# Mutating a nanobody against a DUF721 protein

The starting design is a 124-residue nanobody that sits against a mostly helical surface of its target, a DUF721 domain-containing protein from Bacteroidota. Every structure and binding effect described here is predicted by computation, not measured.

Target sequence: MAKRPNLRDMGDVMQQITGHLKDRPGFHLAACNQALHQLLGEGNHAGIRKVHLRDNTLVLYLKSDALRHELSMQKTHLLVAINESLDGVMTLEGVELK

Starting nanobody: QVQLQESGGGLVQAGGSLRLSCAASEHISGIRIVGWFRQAPGKEREFVAAIYVRSGSTYYADSVKGRFTISRDNAKRTQYLQMSSLKPEDTAVYYCAARRGSGLLLLASDADYWGQGTQVTVSS

This is the structural model for those sequences.
């Protein structure tokens, strides 16, 4: 029974780790959620039921009609502020309120 | 008890101008954002404009952008809403509001202090 060098396995592990970080589907969504938390503060961030990222559009599902109405009145500023908080991690092209 | 006090409301012709003022009765620690909301009869309260106390940065509802200007006099701790090119649809009770805390938006659900409101009526 012959022993084989394991050099290829180490290269594969490093490539797999690097690829895994790049391919994590939640990386950009987590950055968006952090930006929302900073922008809205704890109380209003808790008013978001779910956040979904579709391409470069951030979709917010809100717990109340009142919060949805308030954010809709400030939608342009909301998008700009989120993108500034993302600081180049990605750039959103739009925000939808549902 | 701290109160916000609005003044400057009134009756004005369409195309005219009006300046609202909002002053706190005493200093309020931790205020970061102040601004204005309005409510017309039978409608929900809507955001108008806000200004950040320290930086002086401003933002506006789309419906008033280019016509209204919010400003702040730091020495008097007073915020102003300069309204120009007024339209009948600007008719509403205007409320001053202030927010404490770490968030970066002025939302009615998150405002800590409110004024009593001042009536603005724009006739055609």
């Amino acid at each position: 029974m012959a022993k084989r060098p394991n050099l290829r396995d180490m290269g594969d592990v490093m490539q797999q780790i690097t690829g895994h970080l790049k391919d994590r589907p939640g990386f950009h969504l987590a950055a968006c959620n952090q930006a929302l938390h900073q922008l809205l503060g704890e109380g209003n961030h808790a008013g978001i039921r779910k956040v979904h990222l579709r391409d470069n559009t951030l979709v917010l599902y809100l717990k109340s009609d009142a919060l949805r109405h308030e954010l809709s009145m400030q939608k342009t500023h909301l998008l700009v502020a989120i993108n500034e908080s993302l600081d180049g991690v990605m750039t959103l092209e739009g925000v939808e309120l549902k | 008890q701290v109160q916000l006090q609005e003044s400057g409301g009134g009756l004005v012709q369409a195309g005219g101008s009006l300046r609202l003022s909002c002053a706190a009765s005493e200093h309020i620690s931790g205020i970061r954002i102040v601004g204005w909301f309005r409510q017309a009869p039978g409608k929900e309260r809507e955001f108008v404009a806000a200004i950040y106390v320290r930086s002086g940065s401003t933002y506006y509802a789309d419906s008033v952008k280019g016509r209204f200007t919010i400003s702040r006099d730091n020495a008097k701790r007073t915020q102003y809403l300069q309204m120009s090119s007024l339209k009948p649809e600007d008719t509403a009770v205007y409320y001053c509001a202030a927010r404490r805390g770490s968030g970066l938006l002025l939302l009615a659900s998150d405002a800590d202090y409110w004024g009593q409101g001042t009536q603005v009526t724009v006739s055609s």

Residues are numbered sequentially along each chain, without an antibody numbering scheme. The nanobody's CDR3 loop supplies most of the interface. Its Leu104 rests against target Leu39, and their backbones share a hydrogen bond. Leu105 lies against target Leu39 and His77, while Leu107 meets target Asn44, Glu70 and Leu71. Hydrogen bonds run from the Leu106 backbone to target Gln74, from Ala108 and Ser109 to target Glu70, and from Asp110 to target Asn44.

Outside that loop, framework Phe47 touches target Gln74, and CDR2 Tyr59 hydrogen-bonds to the same glutamine while leaning on target His77. Each mutant is compared with the baseline, the best design so far.

## L105V

What happens when CDR3 Leu105 becomes valine?

The modelled interface deteriorates. Leucine reaches target Leu39 and His77, whereas the valine mutant has no reliable placement on the target. Valine is still hydrophobic but one carbon smaller, so it may fall short of these partners. Leu105 stays.

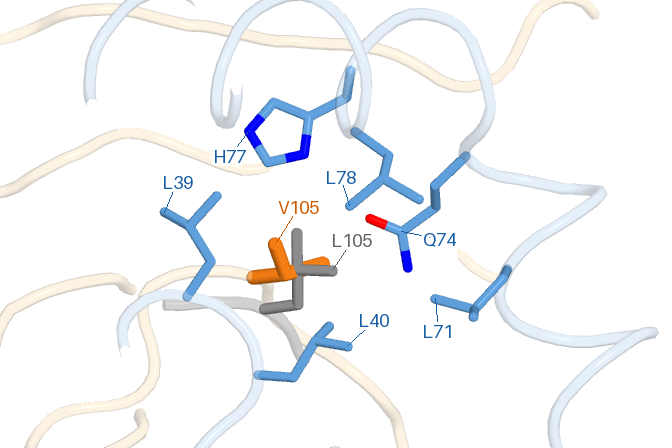
L105V is shown with the old side chain in gray, the new one in orange and target residues, including Leu39, His77 and Leu78, in blue. Here and below, any dashes link polar atoms that lie close in one sampled model; the text counts only contacts that most of the models share.

## L107E

How does glutamate fare in place of CDR3 Leu107?

This mutation is expected to hurt and is dropped. Leucine fits against target Asn44, Glu70 and Leu71, but the mutant's position is uncertain. A negative charge probably suits neither the acidic Glu70 nor the nonpolar Leu71.

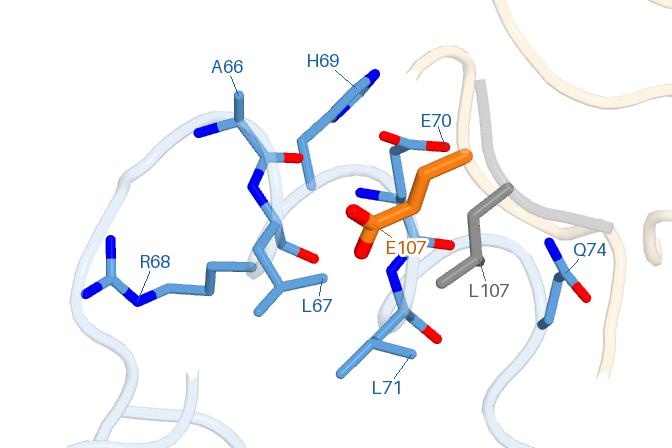
L107E is overlaid on the baseline pose near target Leu67, Glu70 and Leu71.

## A108N

What follows from replacing CDR3 Ala108 with asparagine?

Predicted binding is about the same, so alanine stays. The backbone hydrogen bond to target Glu70 persists, and the larger side chain now touches that residue. Elsewhere, nanobody Asp62 gains a hydrogen bond to target Thr76. Added contacts do not necessarily make a better design.

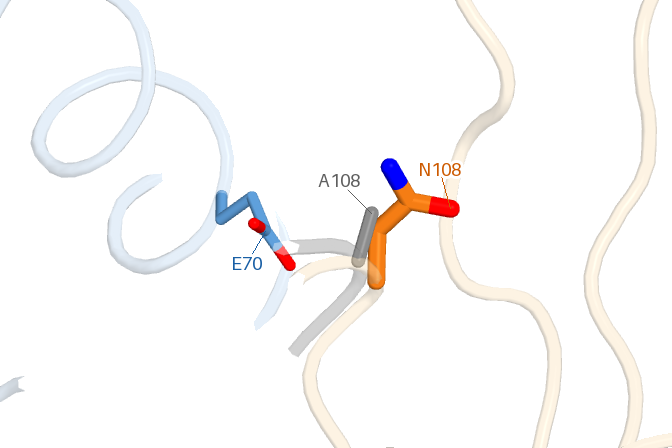
A108N is shown beside target Glu70.

## A108T

And if Ala108 becomes threonine?

The modelled interface holds roughly level, and the baseline stands. Threonine keeps the backbone bond to target Glu70 and adds side-chain hydrogen bonding and packing there. Nanobody Leu105, however, loses touch with target Leu39, which may offset the gain.

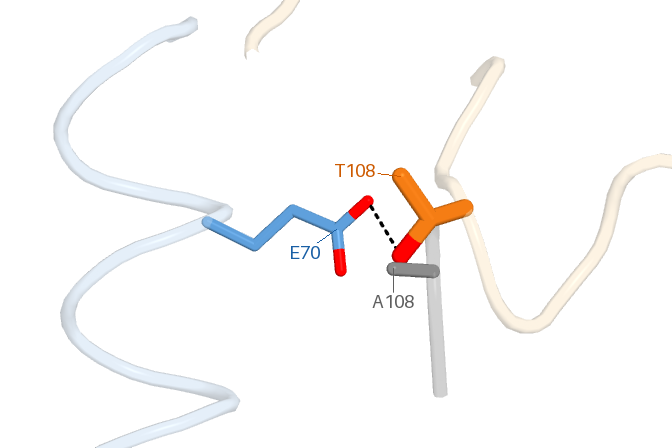
A108T appears next to target Glu70.

## S109T

What does threonine do in place of CDR3 Ser109?

By the model, this mutant is about as likely to bind as the baseline, which keeps serine. Serine hydrogen-bonds to target Glu70 through both backbone and side chain, while threonine bonds to target Asn44 instead. One polar partner seems able to substitute for the other.

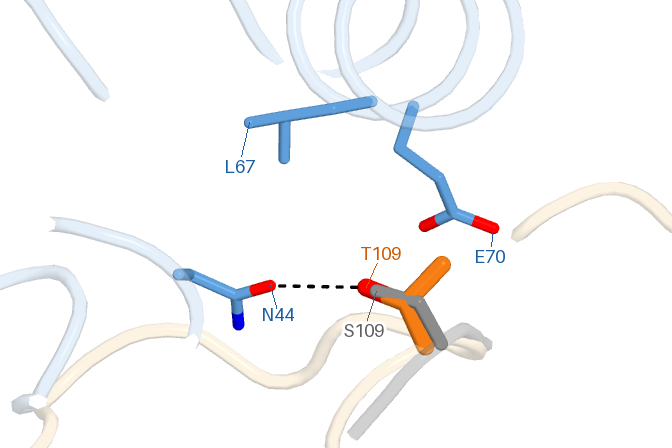
S109T is shown with target Asn44, Leu67 and Glu70.

## L106A

How does the design respond when CDR3 Leu106 becomes alanine?

The mutation is predicted to destabilize the complex and is set aside. Leu106 bonds to target Gln74 through its backbone, which alanine could also do, yet no dependable pose emerges. The contacts do not explain this, though the leucine side chain might support the loop's shape.

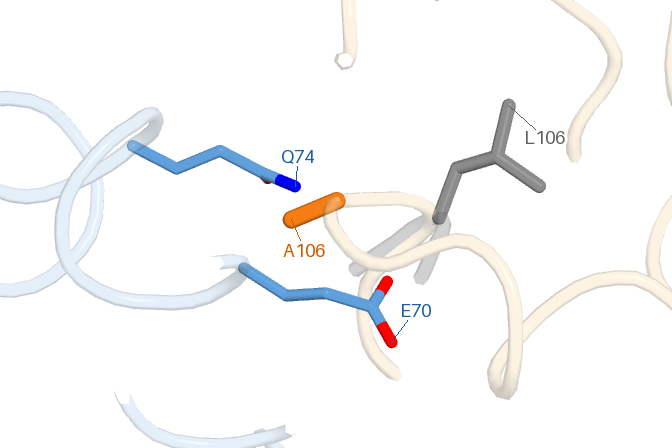
L106A is laid onto the baseline pose beside target Glu70 and Gln74.

## L107I

What comes of exchanging Leu107 for its isomer, isoleucine?

The exchange is expected to make little difference, and leucine remains. Isoleucine still meets target Asn44 and Glu70 but touches Leu67 instead of Leu71, while nanobody Leu105 loses contact with target His77. The site appears to accept different branching when size and hydrophobicity are preserved.

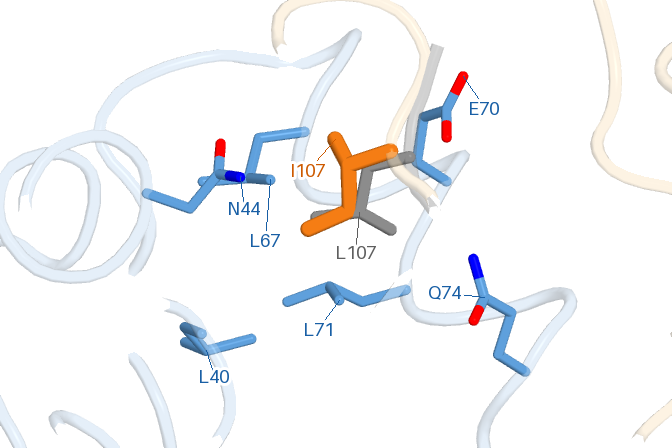
L107I is shown among target Asn44, Leu67, Glu70 and Leu71.

## R99F

What is the effect of phenylalanine in place of CDR3 Arg99?

The mutant is less likely to bind, by the model, so arginine is retained. Arg99 only grazes target loop residues Leu40 and Gly41, yet the mutant cannot be placed with confidence. Such light contact explains little, although arginine's charge or flexibility may matter here.

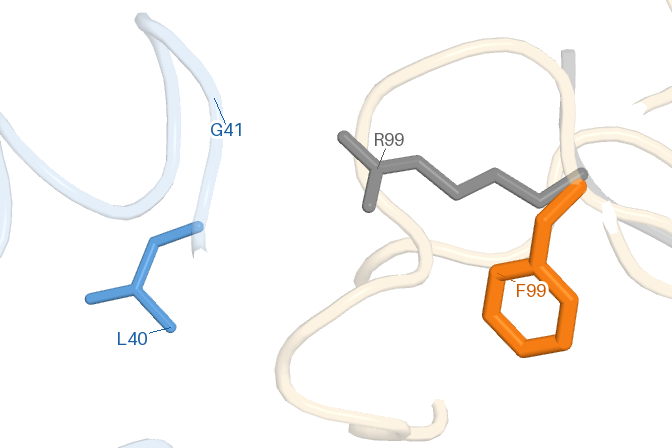
R99F is superimposed on the baseline pose near target Leu40 and Gly41.

## L107G

What if Leu107 becomes glycine?

The modelled interface deteriorates, leaving the baseline as it is. Glycine has no side chain to fill leucine's place against target Asn44, Glu70 and Leu71, and the mutant finds no convincing arrangement. Lost packing and a looser loop are both plausible causes.

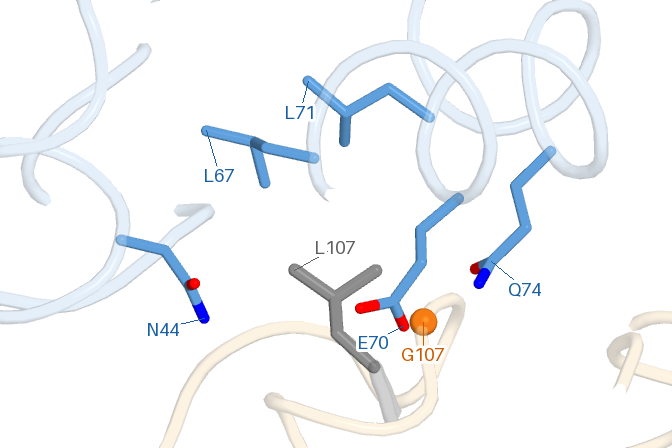
L107G is overlaid on the baseline pose with target Asn44, Glu70 and Leu71.

## L107K

How does lysine compare with Leu107?

Lysine is expected to hurt and is not kept. Its positive charge could in principle pair with target Glu70, but leucine's contacts give way to an uncertain pose. Since both charges and glycine fare poorly while isoleucine is tolerated, this position seems to need nonpolar bulk.

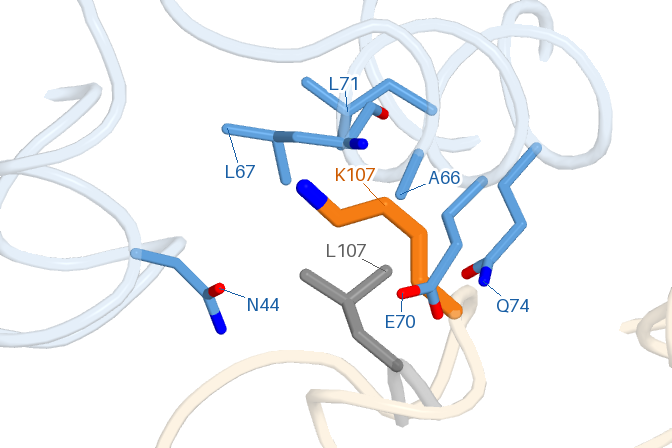
L107K is laid onto the baseline pose near target Asn44, Leu67, Glu70 and Leu71.

## L106Y

What happens with tyrosine in place of Leu106?

The model makes this mutant less likely to bind, and leucine stays. The baseline's backbone bond to target Gln74 cannot be checked in the mutant, whose placement is unreliable. With both alanine and tyrosine disfavored, a medium-sized aliphatic side chain may fit best.

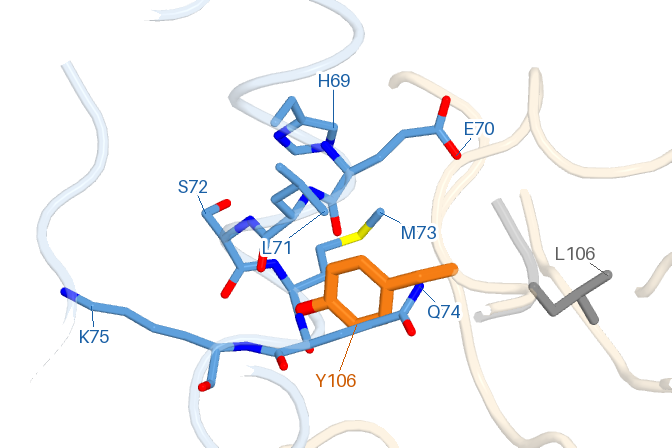
L106Y is superimposed on the baseline pose beside the target stretch from His69 to Lys75.

## L104G

What results when CDR3 Leu104 becomes glycine?

The modelled interface improves greatly, and this mutant becomes the baseline. Leucine's packing and backbone bond with target Leu39 disappear, and glycine merely brushes target Gln38, Leu39 and Ala81.

The gains lie elsewhere in the loop. Nanobody Arg99 now hydrogen-bonds to the backbone of target Leu39, and Asp110 to the backbone of target Gly41. Nanobody Leu105 trades target Leu39 for Leu78. Glycine's small size and backbone freedom probably let CDR3 settle into a better overall fit.

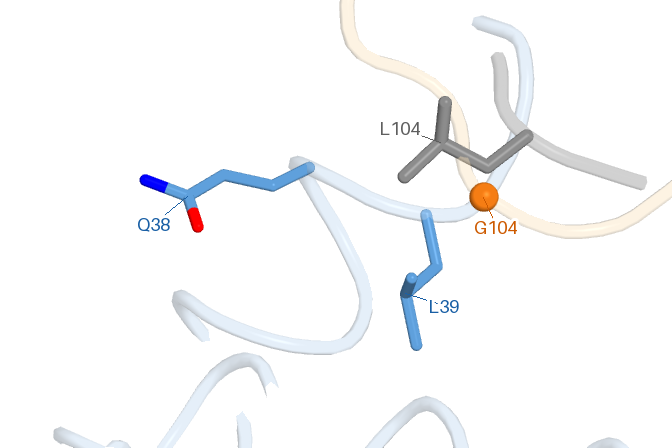
L104G is shown with target Gln38 and Leu39.

## L105I

With Gly104 in place, how does isoleucine fare instead of Leu105?

The mutation is predicted to stabilize the complex and is carried forward. Isoleucine keeps leucine's contacts with target His77 and Leu78 and also reaches Gln74. It branches near the backbone, as valine does, but retains leucine's volume. That may explain their different outcomes, although valine is tested only alongside Leu104.

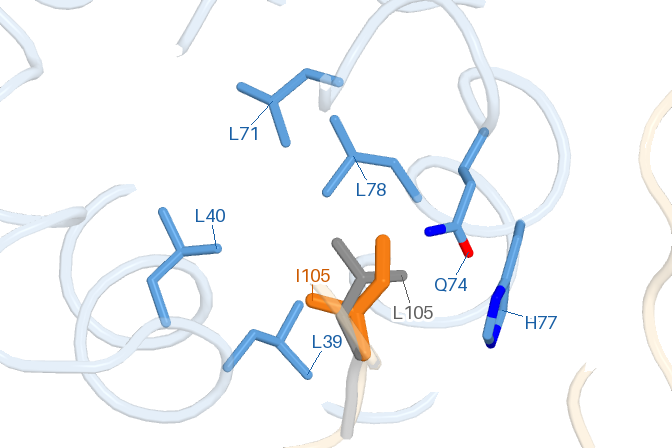
L105I appears among target Gln74, His77 and Leu78.

## Y59W

What does tryptophan do in place of CDR2 Tyr59?

It is expected to help, and it joins the baseline. By this stage tyrosine only rests against target His77. Tryptophan spreads across Thr76, His77 and Val80 of the target helix and hydrogen-bonds to His77. Nanobody Phe47 loses a contact with target Met73, as does Ile105 with target Gln74, but the broader ring's coverage apparently outweighs these losses.

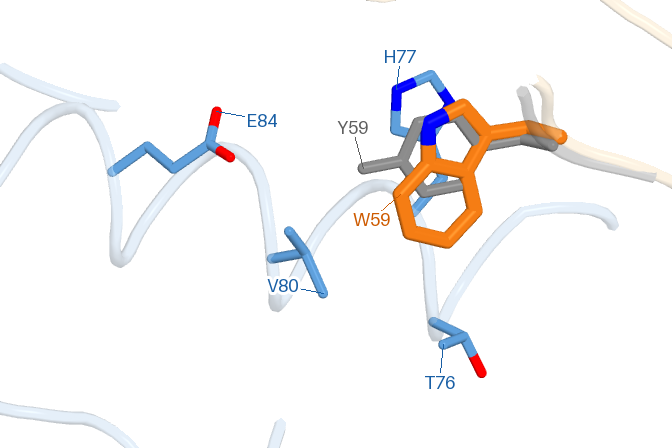
Y59W is shown beside target Thr76, His77, Val80 and Glu84.

## D110L

What follows when CDR3 Asp110 becomes leucine?

The modelled interface deteriorates, so aspartate stays. Asp110 lies against target Asn44 and hydrogen-bonds to it and to the Gly41 backbone. Leucine's side chain cannot form these bonds and touches target Leu40 instead. Nanobody Ile105 regains target Gln74, but packing seems a poor substitute for the polar links.

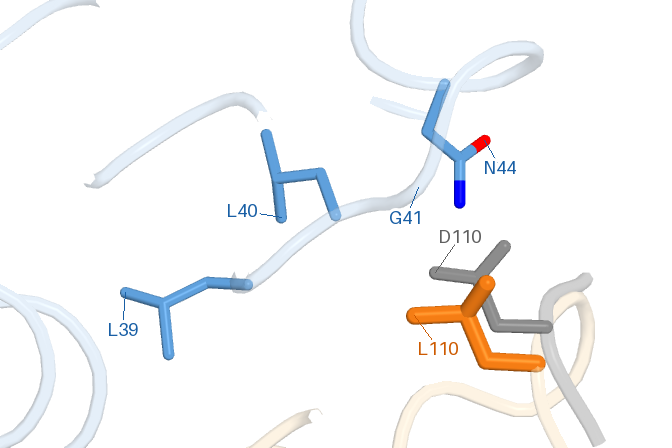
D110L is shown with target Leu39, Leu40, Gly41 and Asn44.

## A108L

How does leucine fare in place of Ala108?

It is predicted to destabilize the complex severely and is discarded. The backbone bond to target Glu70 survives, leucine adds contact with that residue, and nanobody Ile105 regains target Gln74. However, nanobody Asp110 loses its bond to the target Gly41 backbone and its packing against Asn44.

Asparagine and threonine are tolerated here in the starting design, so nonpolar bulk beside a charged residue, or crowding of the resettled loop, may be responsible. The contacts only partly explain so large an effect.

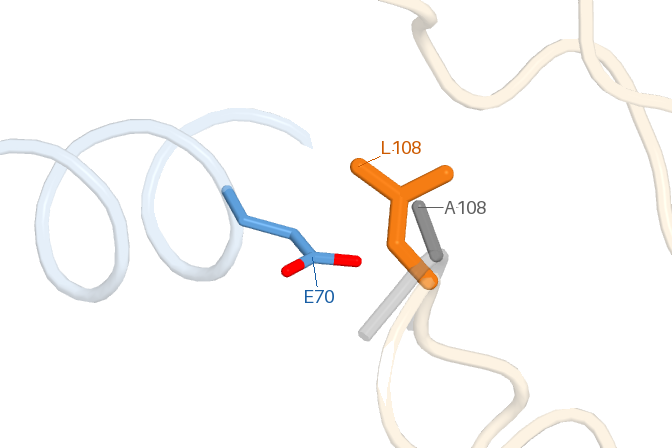
A108L appears beside target Glu70.

## The resulting design

The best design overall carries Y59W, L104G and L105I. By the model, it is far more likely to bind than the starting nanobody, and its interface is predicted with confidence.

Final nanobody: QVQLQESGGGLVQAGGSLRLSCAASEHISGIRIVGWFRQAPGKEREFVAAIYVRSGSTWYADSVKGRFTISRDNAKRTQYLQMSSLKPEDTAVYYCAARRGSGGILLASDADYWGQGTQVTVSS

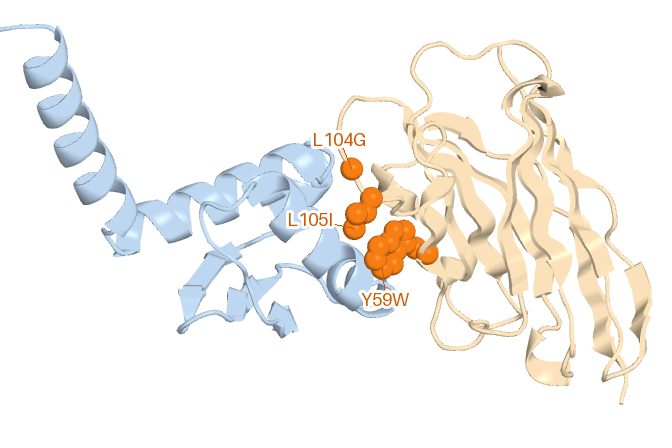
The whole final complex is shown with the target in pale blue, the nanobody in pale orange and the mutated side chains as orange spheres.

## What this target wants

The predictions favor a CDR3 that combines hydrophobic packing with polar anchors. On the nanobody, Ile105 covers target His77 and Leu78, leucine or isoleucine suits position 107 beside target Glu70, and glycine at 104 appears to let the loop seat itself. The backbones of Leu106 and Ala108 bond to target Gln74 and Glu70 respectively. Polar side chains at 99, 109 and 110 secure target Asn44, Glu70 and the backbone of Leu39 and Gly41.

In CDR2, the predictions favor a broad aromatic ring, Trp59, which joins Tyr52 at target His77. Framework Glu44, Glu46 and Phe47 meet target His69, Met73 and Gln74, though these framework positions and Tyr52 are untested.

The nanobody changes that the predictions disfavor are charge or glycine at 107, valine at 105, alanine or tyrosine at 106, phenylalanine at 99, and leucine at 110 or, especially, at 108.